One tyrosine stands out on this face of ADP-ribose pyrophosphatase from Actinomycetes. It sits on a strand, and the opening loop of a 64-residue minibinder gathers around it.

Target sequence: MATPDFVLELRRHVGHAPLWMPGTTAVVLRRAEGSPAPGWSSARVDPREVEVLCVRRADNGAWTPVTGIVDPGEEPAVAAAREVLEETTVVARPTRLLSVEVVGPVTYVNGDVTTYLDVAFACEWAEGRPEPADGENTEARFVRADRLPPMNTRFTRTIARALSGEPSAVFLTEPV

Starting binder: MEPSYKGGYISVEEAYELIREPKELDRLEAALESQKDNGNDYLWDKDGEPVSVDELLEMVDEAR

Predicted structure:
Amino acid sequence: MATPDFVLELRRHVGHAPLWMPGTTAVVLRRAEGSPAPGWSSARVDPREVEVLCVRRADNGAWTPVTGIVDPGEEPAVAAAREVLEETTVVARPTRLLSVEVVGPVTYVNGDVTTYLDVAFACEWAEGRPEPADGENTEARFVRADRLPPMNTRFTRTIARALSGEPSAVFLTEPV
Amino acid sequence: MEPSYKGGYISVEEAYELIREPKELDRLEAALESQKDNGNDYLWDKDGEPVSVDELLEMVDEAR
Repeated sequence: MATPDFVLELRRHVGHAPLWMPGTTAVVLRRAEGSPAPGWSSARVDPREVEVLCVRRADNGAWTPVTGIVDPGEEPAVAAAREVLEETTVVARPTRLLSVEVVGPVTYVNGDVTTYLDVAFACEWAEGRPEPADGENTEARFVRADRLPPMNTRFTRTIARALSGEPSAVFLTEPV
Repeated sequence: MEPSYKGGYISVEEAYELIREPKELDRLEAALESQKDNGNDYLWDKDGEPVSVDELLEMVDEAR
């Protein structure tokens, strides 16, 4: 279930023409085992004291936080929690908006071009053990934030924003 | 080939397959350059080893 049905339907009508759609990124955080009792604050979080939910994509082997496409009529935070549950069996609660940013345009090998409006959230782990659940990933696990696997810099920036405790979401005011 | 809309783009294995197809080289180049434009300097193979997008682009050029 990699591409949502509504996207496939759009492509039947527009072919490879550029599409623009909302996406979401979920940075799911949990206290590392042996860390002090929750004193989770808006100040800097010591990356040795927290873990980040990471998935390894089945299609290209890359490590990422959970990402996904927001369905028509769906709130981005609802989509973030839904994607975490569907992909990893983890229940997470979005707690802070991290950023609103443009991603793309992405040109796919089949000629499709898509640009995303990405809405990123910090999320608290509520329950569940991570496991790859819907075939989109081969691994799903909490990783200490000071030992993250290599990732695209967009994701390491987004994770850093979650760890900073900064309450204001990031948005860009200059053209790229 | 079904596109991924979750932020993944093209696998290393897929890139190697397309390099052997002369009619696919322009599309492969566009997809690889899009990876770089979106901040992906590496793709990962099925064993988790990184492969440079620049090296893949050189292979596309050599295949022409």

That tyrosine is the target's Y108, met by the binder's P3, Y5 and Y9. All structures and binding effects here are computed, and none is measured. Each mutant is built on and compared with the reference, the best design so far.

## K6Y and R27L

With K6Y in the opening loop and R27L in helix 2, predicted affinity rises. K6 only grazes the target. In a shifted pose, Y6 nestles against target G23, T67, G68, I69, V103 and Y116 and hydrogen-bonds to D118 and R154. L27, like the arginine before it, just brushes target V109. The tyrosine looks the likelier contributor, though this pair cannot prove it. Both changes are kept.

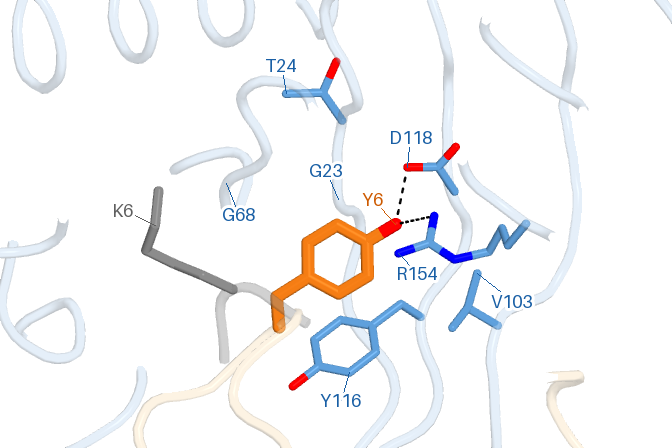
K6Y among target G23, Y116, D118 and R154, with the old side chain gray, the new one orange and target residues blue. Dashes in these pictures mark polar contacts in a single prediction; the text goes by what most predictions agree on, which may be fewer bonds.

## Y42H

Y42H, in strand 1, leaves predicted affinity about the same. Either ring only skims target N152, so there seems little to gain or lose. The reference stands.

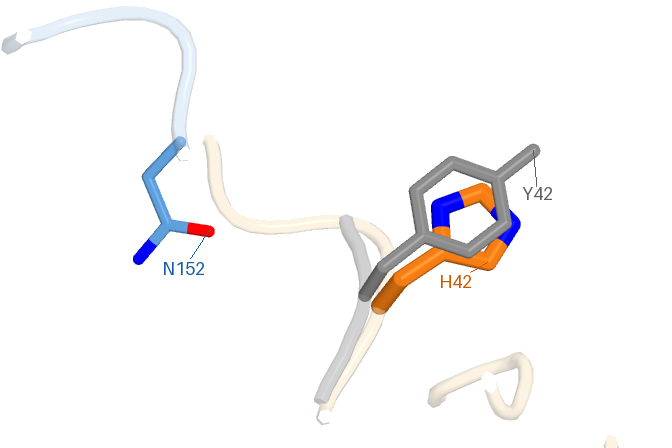
Y42H beside target N152.

## L18M and D47E

After L18M in helix 1 and D47E in a loop, predicted affinity holds steady. Both preserve the local chemistry: methionine covers target V109 as leucine does, and either acid hardly reaches target R56. Neither is kept.

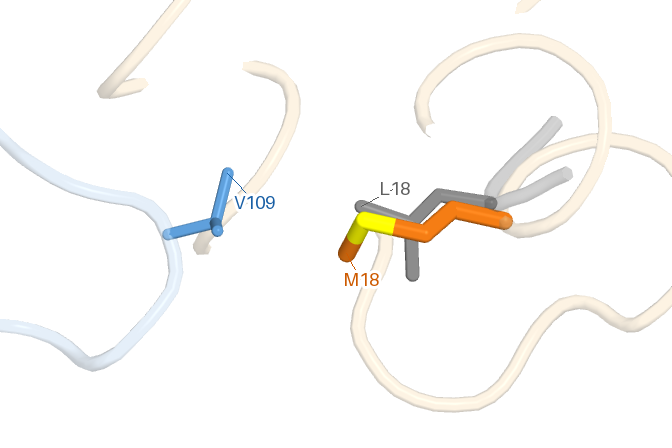
L18M beside target V109.

## Y6A and S11Q

Pair Y6A with S11Q in the opening loop, and predicted affinity falls. Alanine gives up the tyrosine's packing and hydrogen bonds, while binder position 11 trades target N60 for D59. The pose shifts and binder Y5 picks up target G23, T67 and Y116, apparently without making up the difference. The pair is dropped.

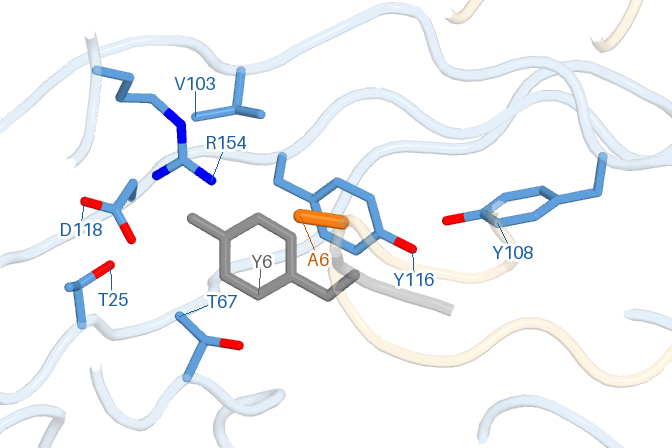
Y6A near target V103, Y108, Y116 and R154.

## Y6G

With Y6G alone, predicted affinity is roughly unchanged. That is surprising, since glycine keeps only faint contact with target T67 and I69. The pose shifts, bringing binder A31 onto target V109 and the backbone of binder N38 to target N152. These may compensate, but the contacts do not fully explain the result. Y6 stays.

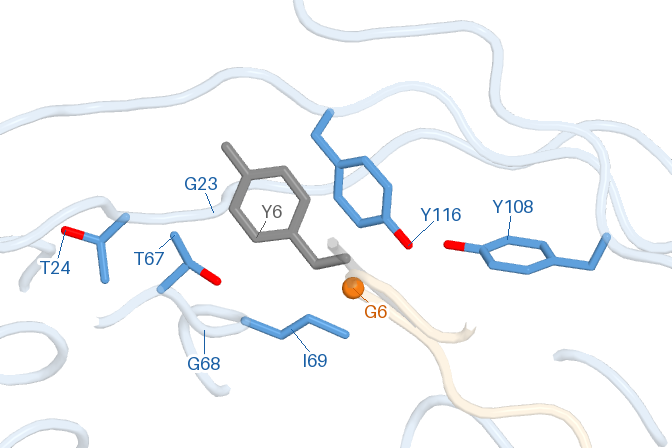
Y6G near target T67, G68 and I69.

## S4P and Y5E

The adjacent loop changes S4P and Y5E make predicted affinity rise. S4 hydrogen-bonds to target R57 and D59, whereas P4 rests on target Y108 and D112. E5 gives up the tyrosine's hydrogen bonds to target R11 and D112 for a backbone bond to target T3, despite nearby negative charges.

Binder P3 also moves from target Y108 and N110 to L8 and R11 on a target helix. Proline restricts the backbone and may favor this arrangement. Both changes join the reference.

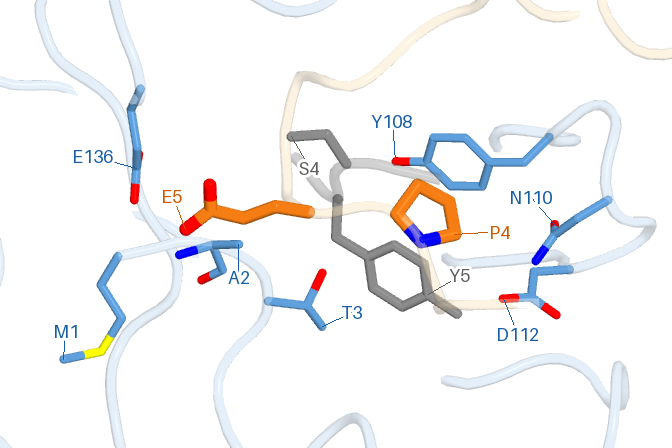
S4P and Y5E with target T3, Y108, D112 and E136.

## W44I

W44I in strand 1 has little effect on predicted affinity. The tryptophan lies against target G61, A62 and M151, while the smaller isoleucine scarcely reaches the surface. A new backbone hydrogen bond from binder D45 to target R56 may offset the loss. W44 remains.

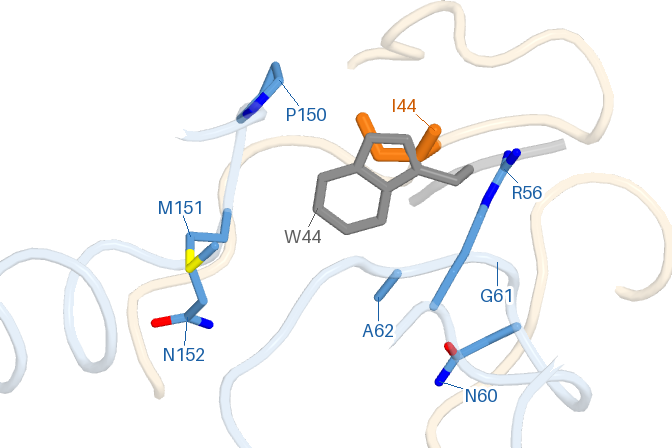
W44I near target G61, A62 and M151.

## Y6R and Q35M

When Y6R is combined with Q35M in helix 2, predicted affinity falls. The pose shifts, and R6 sits outside the tyrosine's pocket, forming a salt bridge with target E136 but also approaching the positive R57. Binder position 35 makes little contact either way, which points to the arginine without isolating it. Neither change survives.

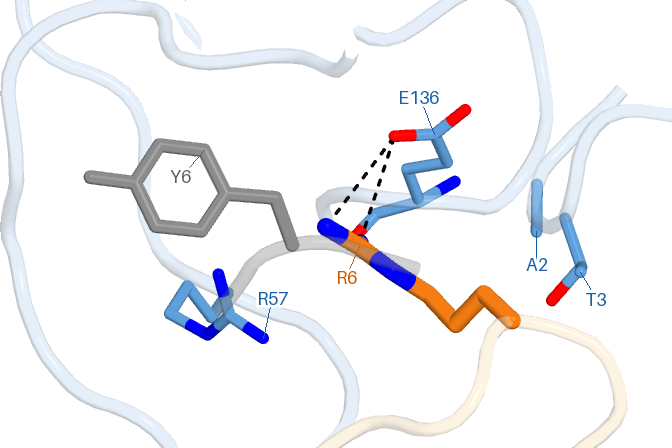
Y6R near target R57 and E136, with the old binder laid onto the new pose.

## Y6F

Y6F removes just a hydroxyl, and predicted affinity falls. Phenylalanine fills the same pocket but cannot make the side-chain hydrogen bonds to target D118 and R154. Since glycine is tolerated in a shifted pose, the likely lesson is conditional: a ring placed here should also satisfy these polar neighbors. The reference keeps tyrosine.

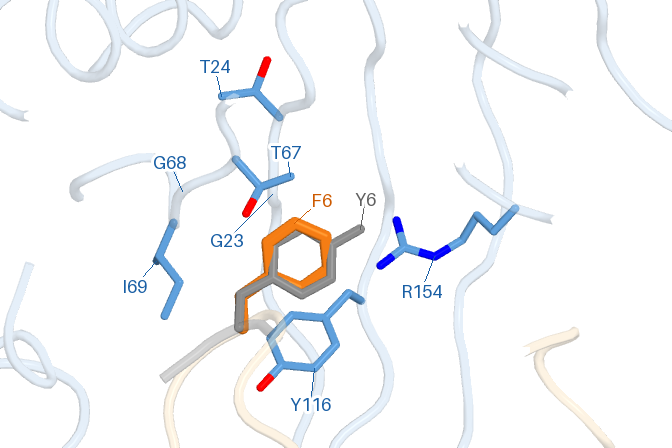
Y6F among target T67, I69, Y116 and R154.

## Y9I

Further along the loop, Y9I makes predicted affinity fall. Y9 lies against target V106 and Y108, with a backbone hydrogen bond to N60. Isoleucine loses these contacts, and binder G7 loses its backbone bonds to target R57 and N60. The shorter, branched side chain may support this loop shape poorly. The change is discarded.

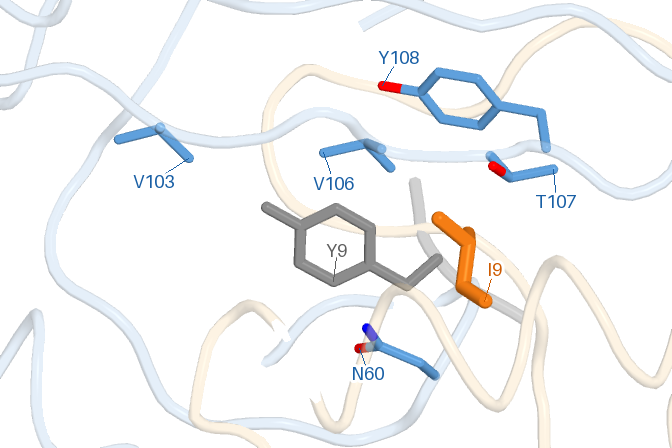
Y9I near target N60, V106 and Y108.

## P3V

With P3V near the binder's N-terminus, predicted affinity rises. Valine retains proline's contacts with target L8 and R11 and its backbone hydrogen bond to T3, and now packs against T3 too. Binder E5 gains a backbone bond to target Y108. A small hydrophobic residue with a freer backbone may let the loop settle closer. V3 is carried forward.

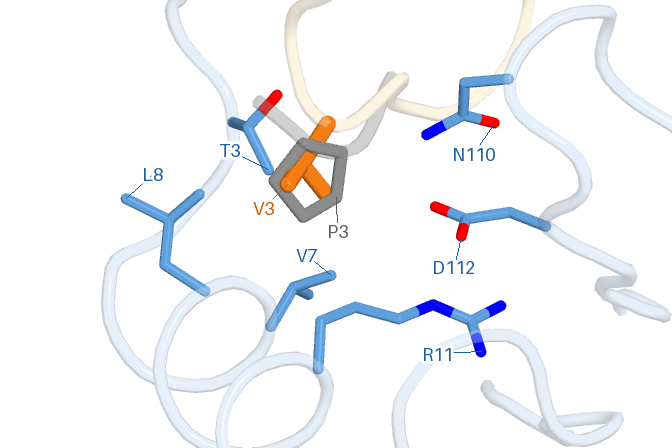
P3V with target T3, L8 and R11.

## G39D

G39D changes the loop after helix 2, and predicted affinity rises. Glycine makes only glancing contact. Aspartate forms a salt bridge with target R157, rests against R154 and makes backbone-to-backbone hydrogen bonds with T153 and R154. An acid plausibly suits the start of this arginine-bearing target helix. D39 enters the reference.

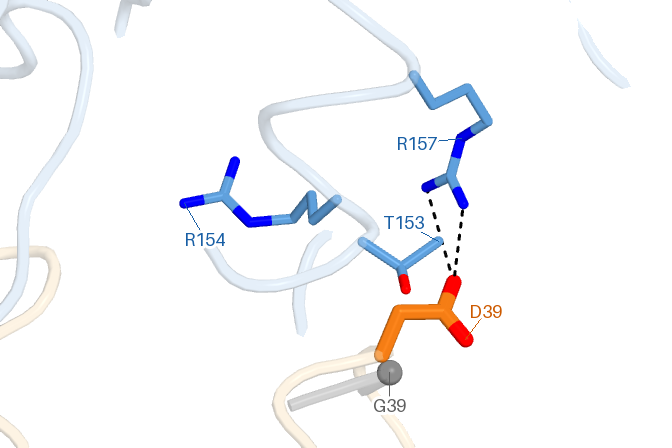
G39D with target T153, R154 and R157.

## E5Y

E5Y restores the original loop residue, and predicted affinity falls sharply. The tyrosine regains its hydrogen bonds to target R11 and D112, but the salt bridge that E5 now makes with target R57 disappears. Binder V3 also loses its packing against target T3 and L8, and binder P4 leaves target Y108. The bulky ring seems to gain contacts at its neighbors' expense. E5 stays.

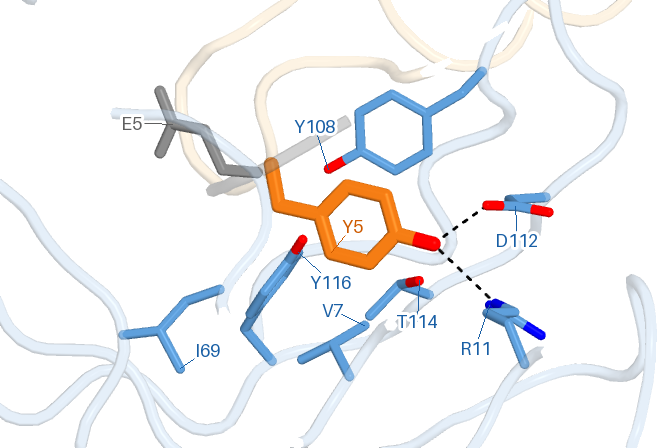
E5Y among target V7, R11, Y108 and D112.

## Y6R and N40F

The loop changes Y6R and N40F bring a steep fall in predicted affinity. R6 loses the pocket and again lies near the like-charged target R57. F40 extends the asparagine's contact with target N152 to V103, R154 and F155, but the pose shifts and binder V3 comes away from target T3 and L8. Either change could contribute, and both are dropped.

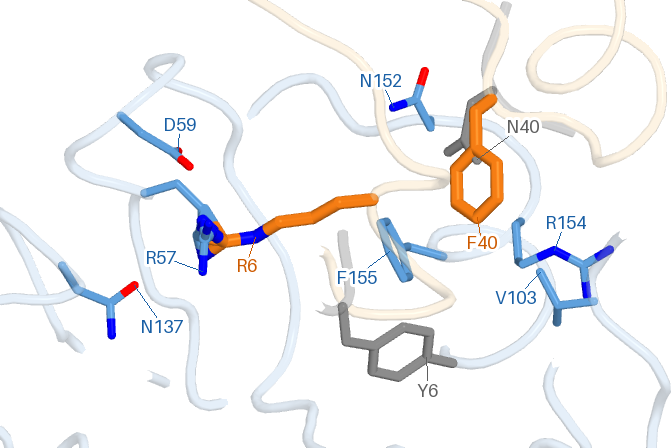
Y6R and N40F with target R57, N152 and F155, the old binder laid onto the new pose.

## P4K

With P4K in the opening loop, predicted affinity falls. Lysine lies against target D59, abandoning proline's patch on Y108, N110 and D112. Binder V3 slips from target T3 and L8 toward Y108 and N110, which suggests that proline helps hold the loop in register. P4 is retained.

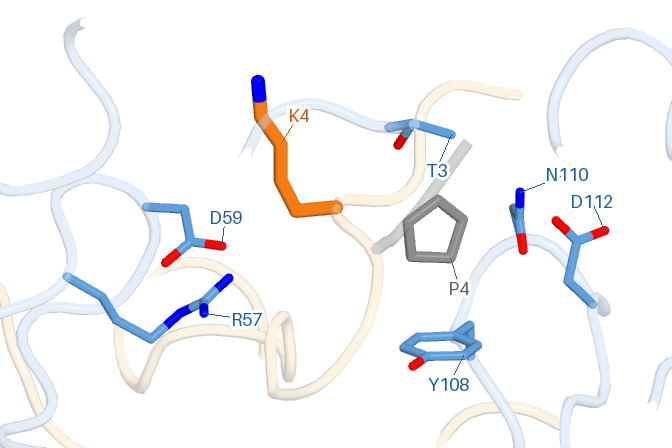
P4K near target D59, Y108, N110 and D112.

## D41S and K46Y

D41S and K46Y, in the loops flanking strand 1, together make predicted affinity fall. Both positions keep their backbone hydrogen bonds, to target N152 and R56 respectively, so their own contacts offer no explanation. The cost may be indirect, as binder D39 loses its hold on target R154. The reference is unchanged.

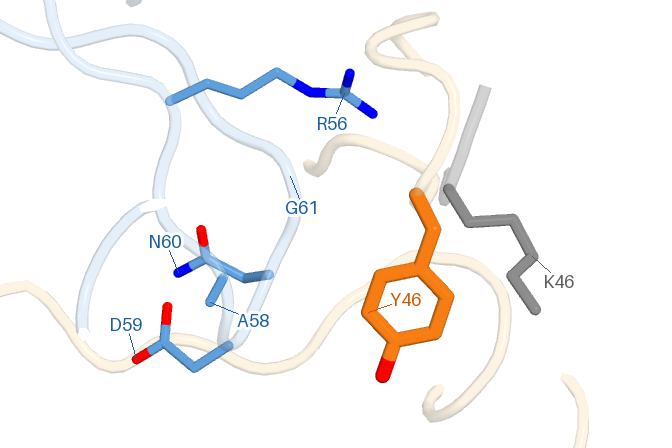
K46Y near target R56, D59 and N60.

## What this target wants

The best design carries P3V, S4P, Y5E, K6Y, R27L and G39D. Its predicted affinity is far above the starting binder's, and its interface is modelled with confidence.

Final binder: MEVPEYGGYISVEEAYELIREPKELDLLEAALESQKDNDNDYLWDKDGEPVSVDELLEMVDEAR

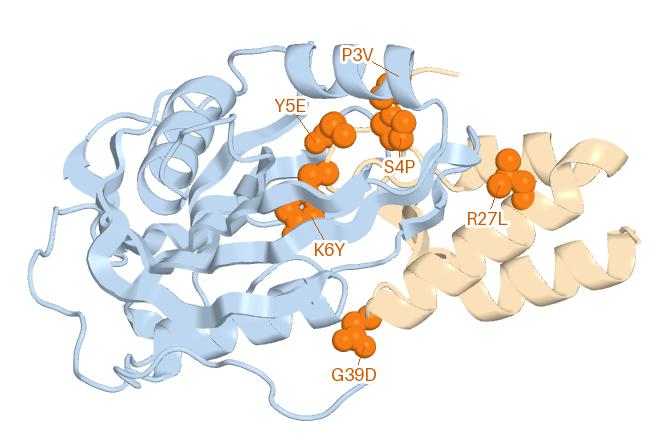
The final complex, target pale blue and binder pale orange, with side chains that differ from the start as orange spheres.

The predictions favor an opening loop that fits as a unit: a small hydrophobic valine at binder position 3 against the target helix, proline at 4 on target Y108, glutamate at 5 near target R57, and tyrosine at 9 on target V106. At position 6 they favor a ring with a hydroxyl for target D118 and R154, although glycine does about as well in another pose.

Across the site, they favor aspartate at binder position 39, facing target R157. Hydrophobic binder residues I10, L18 and L27 cover target V109, while positions 18, 42 and 44 tolerate the replacements tried.

The changes to avoid, by these predictions, are lysine at 4, a return to tyrosine at 5, phenylalanine at 6 and isoleucine at 9. Arginine and alanine at 6, and the D41S and K46Y pair, are also suspect, though these appear only in double mutants.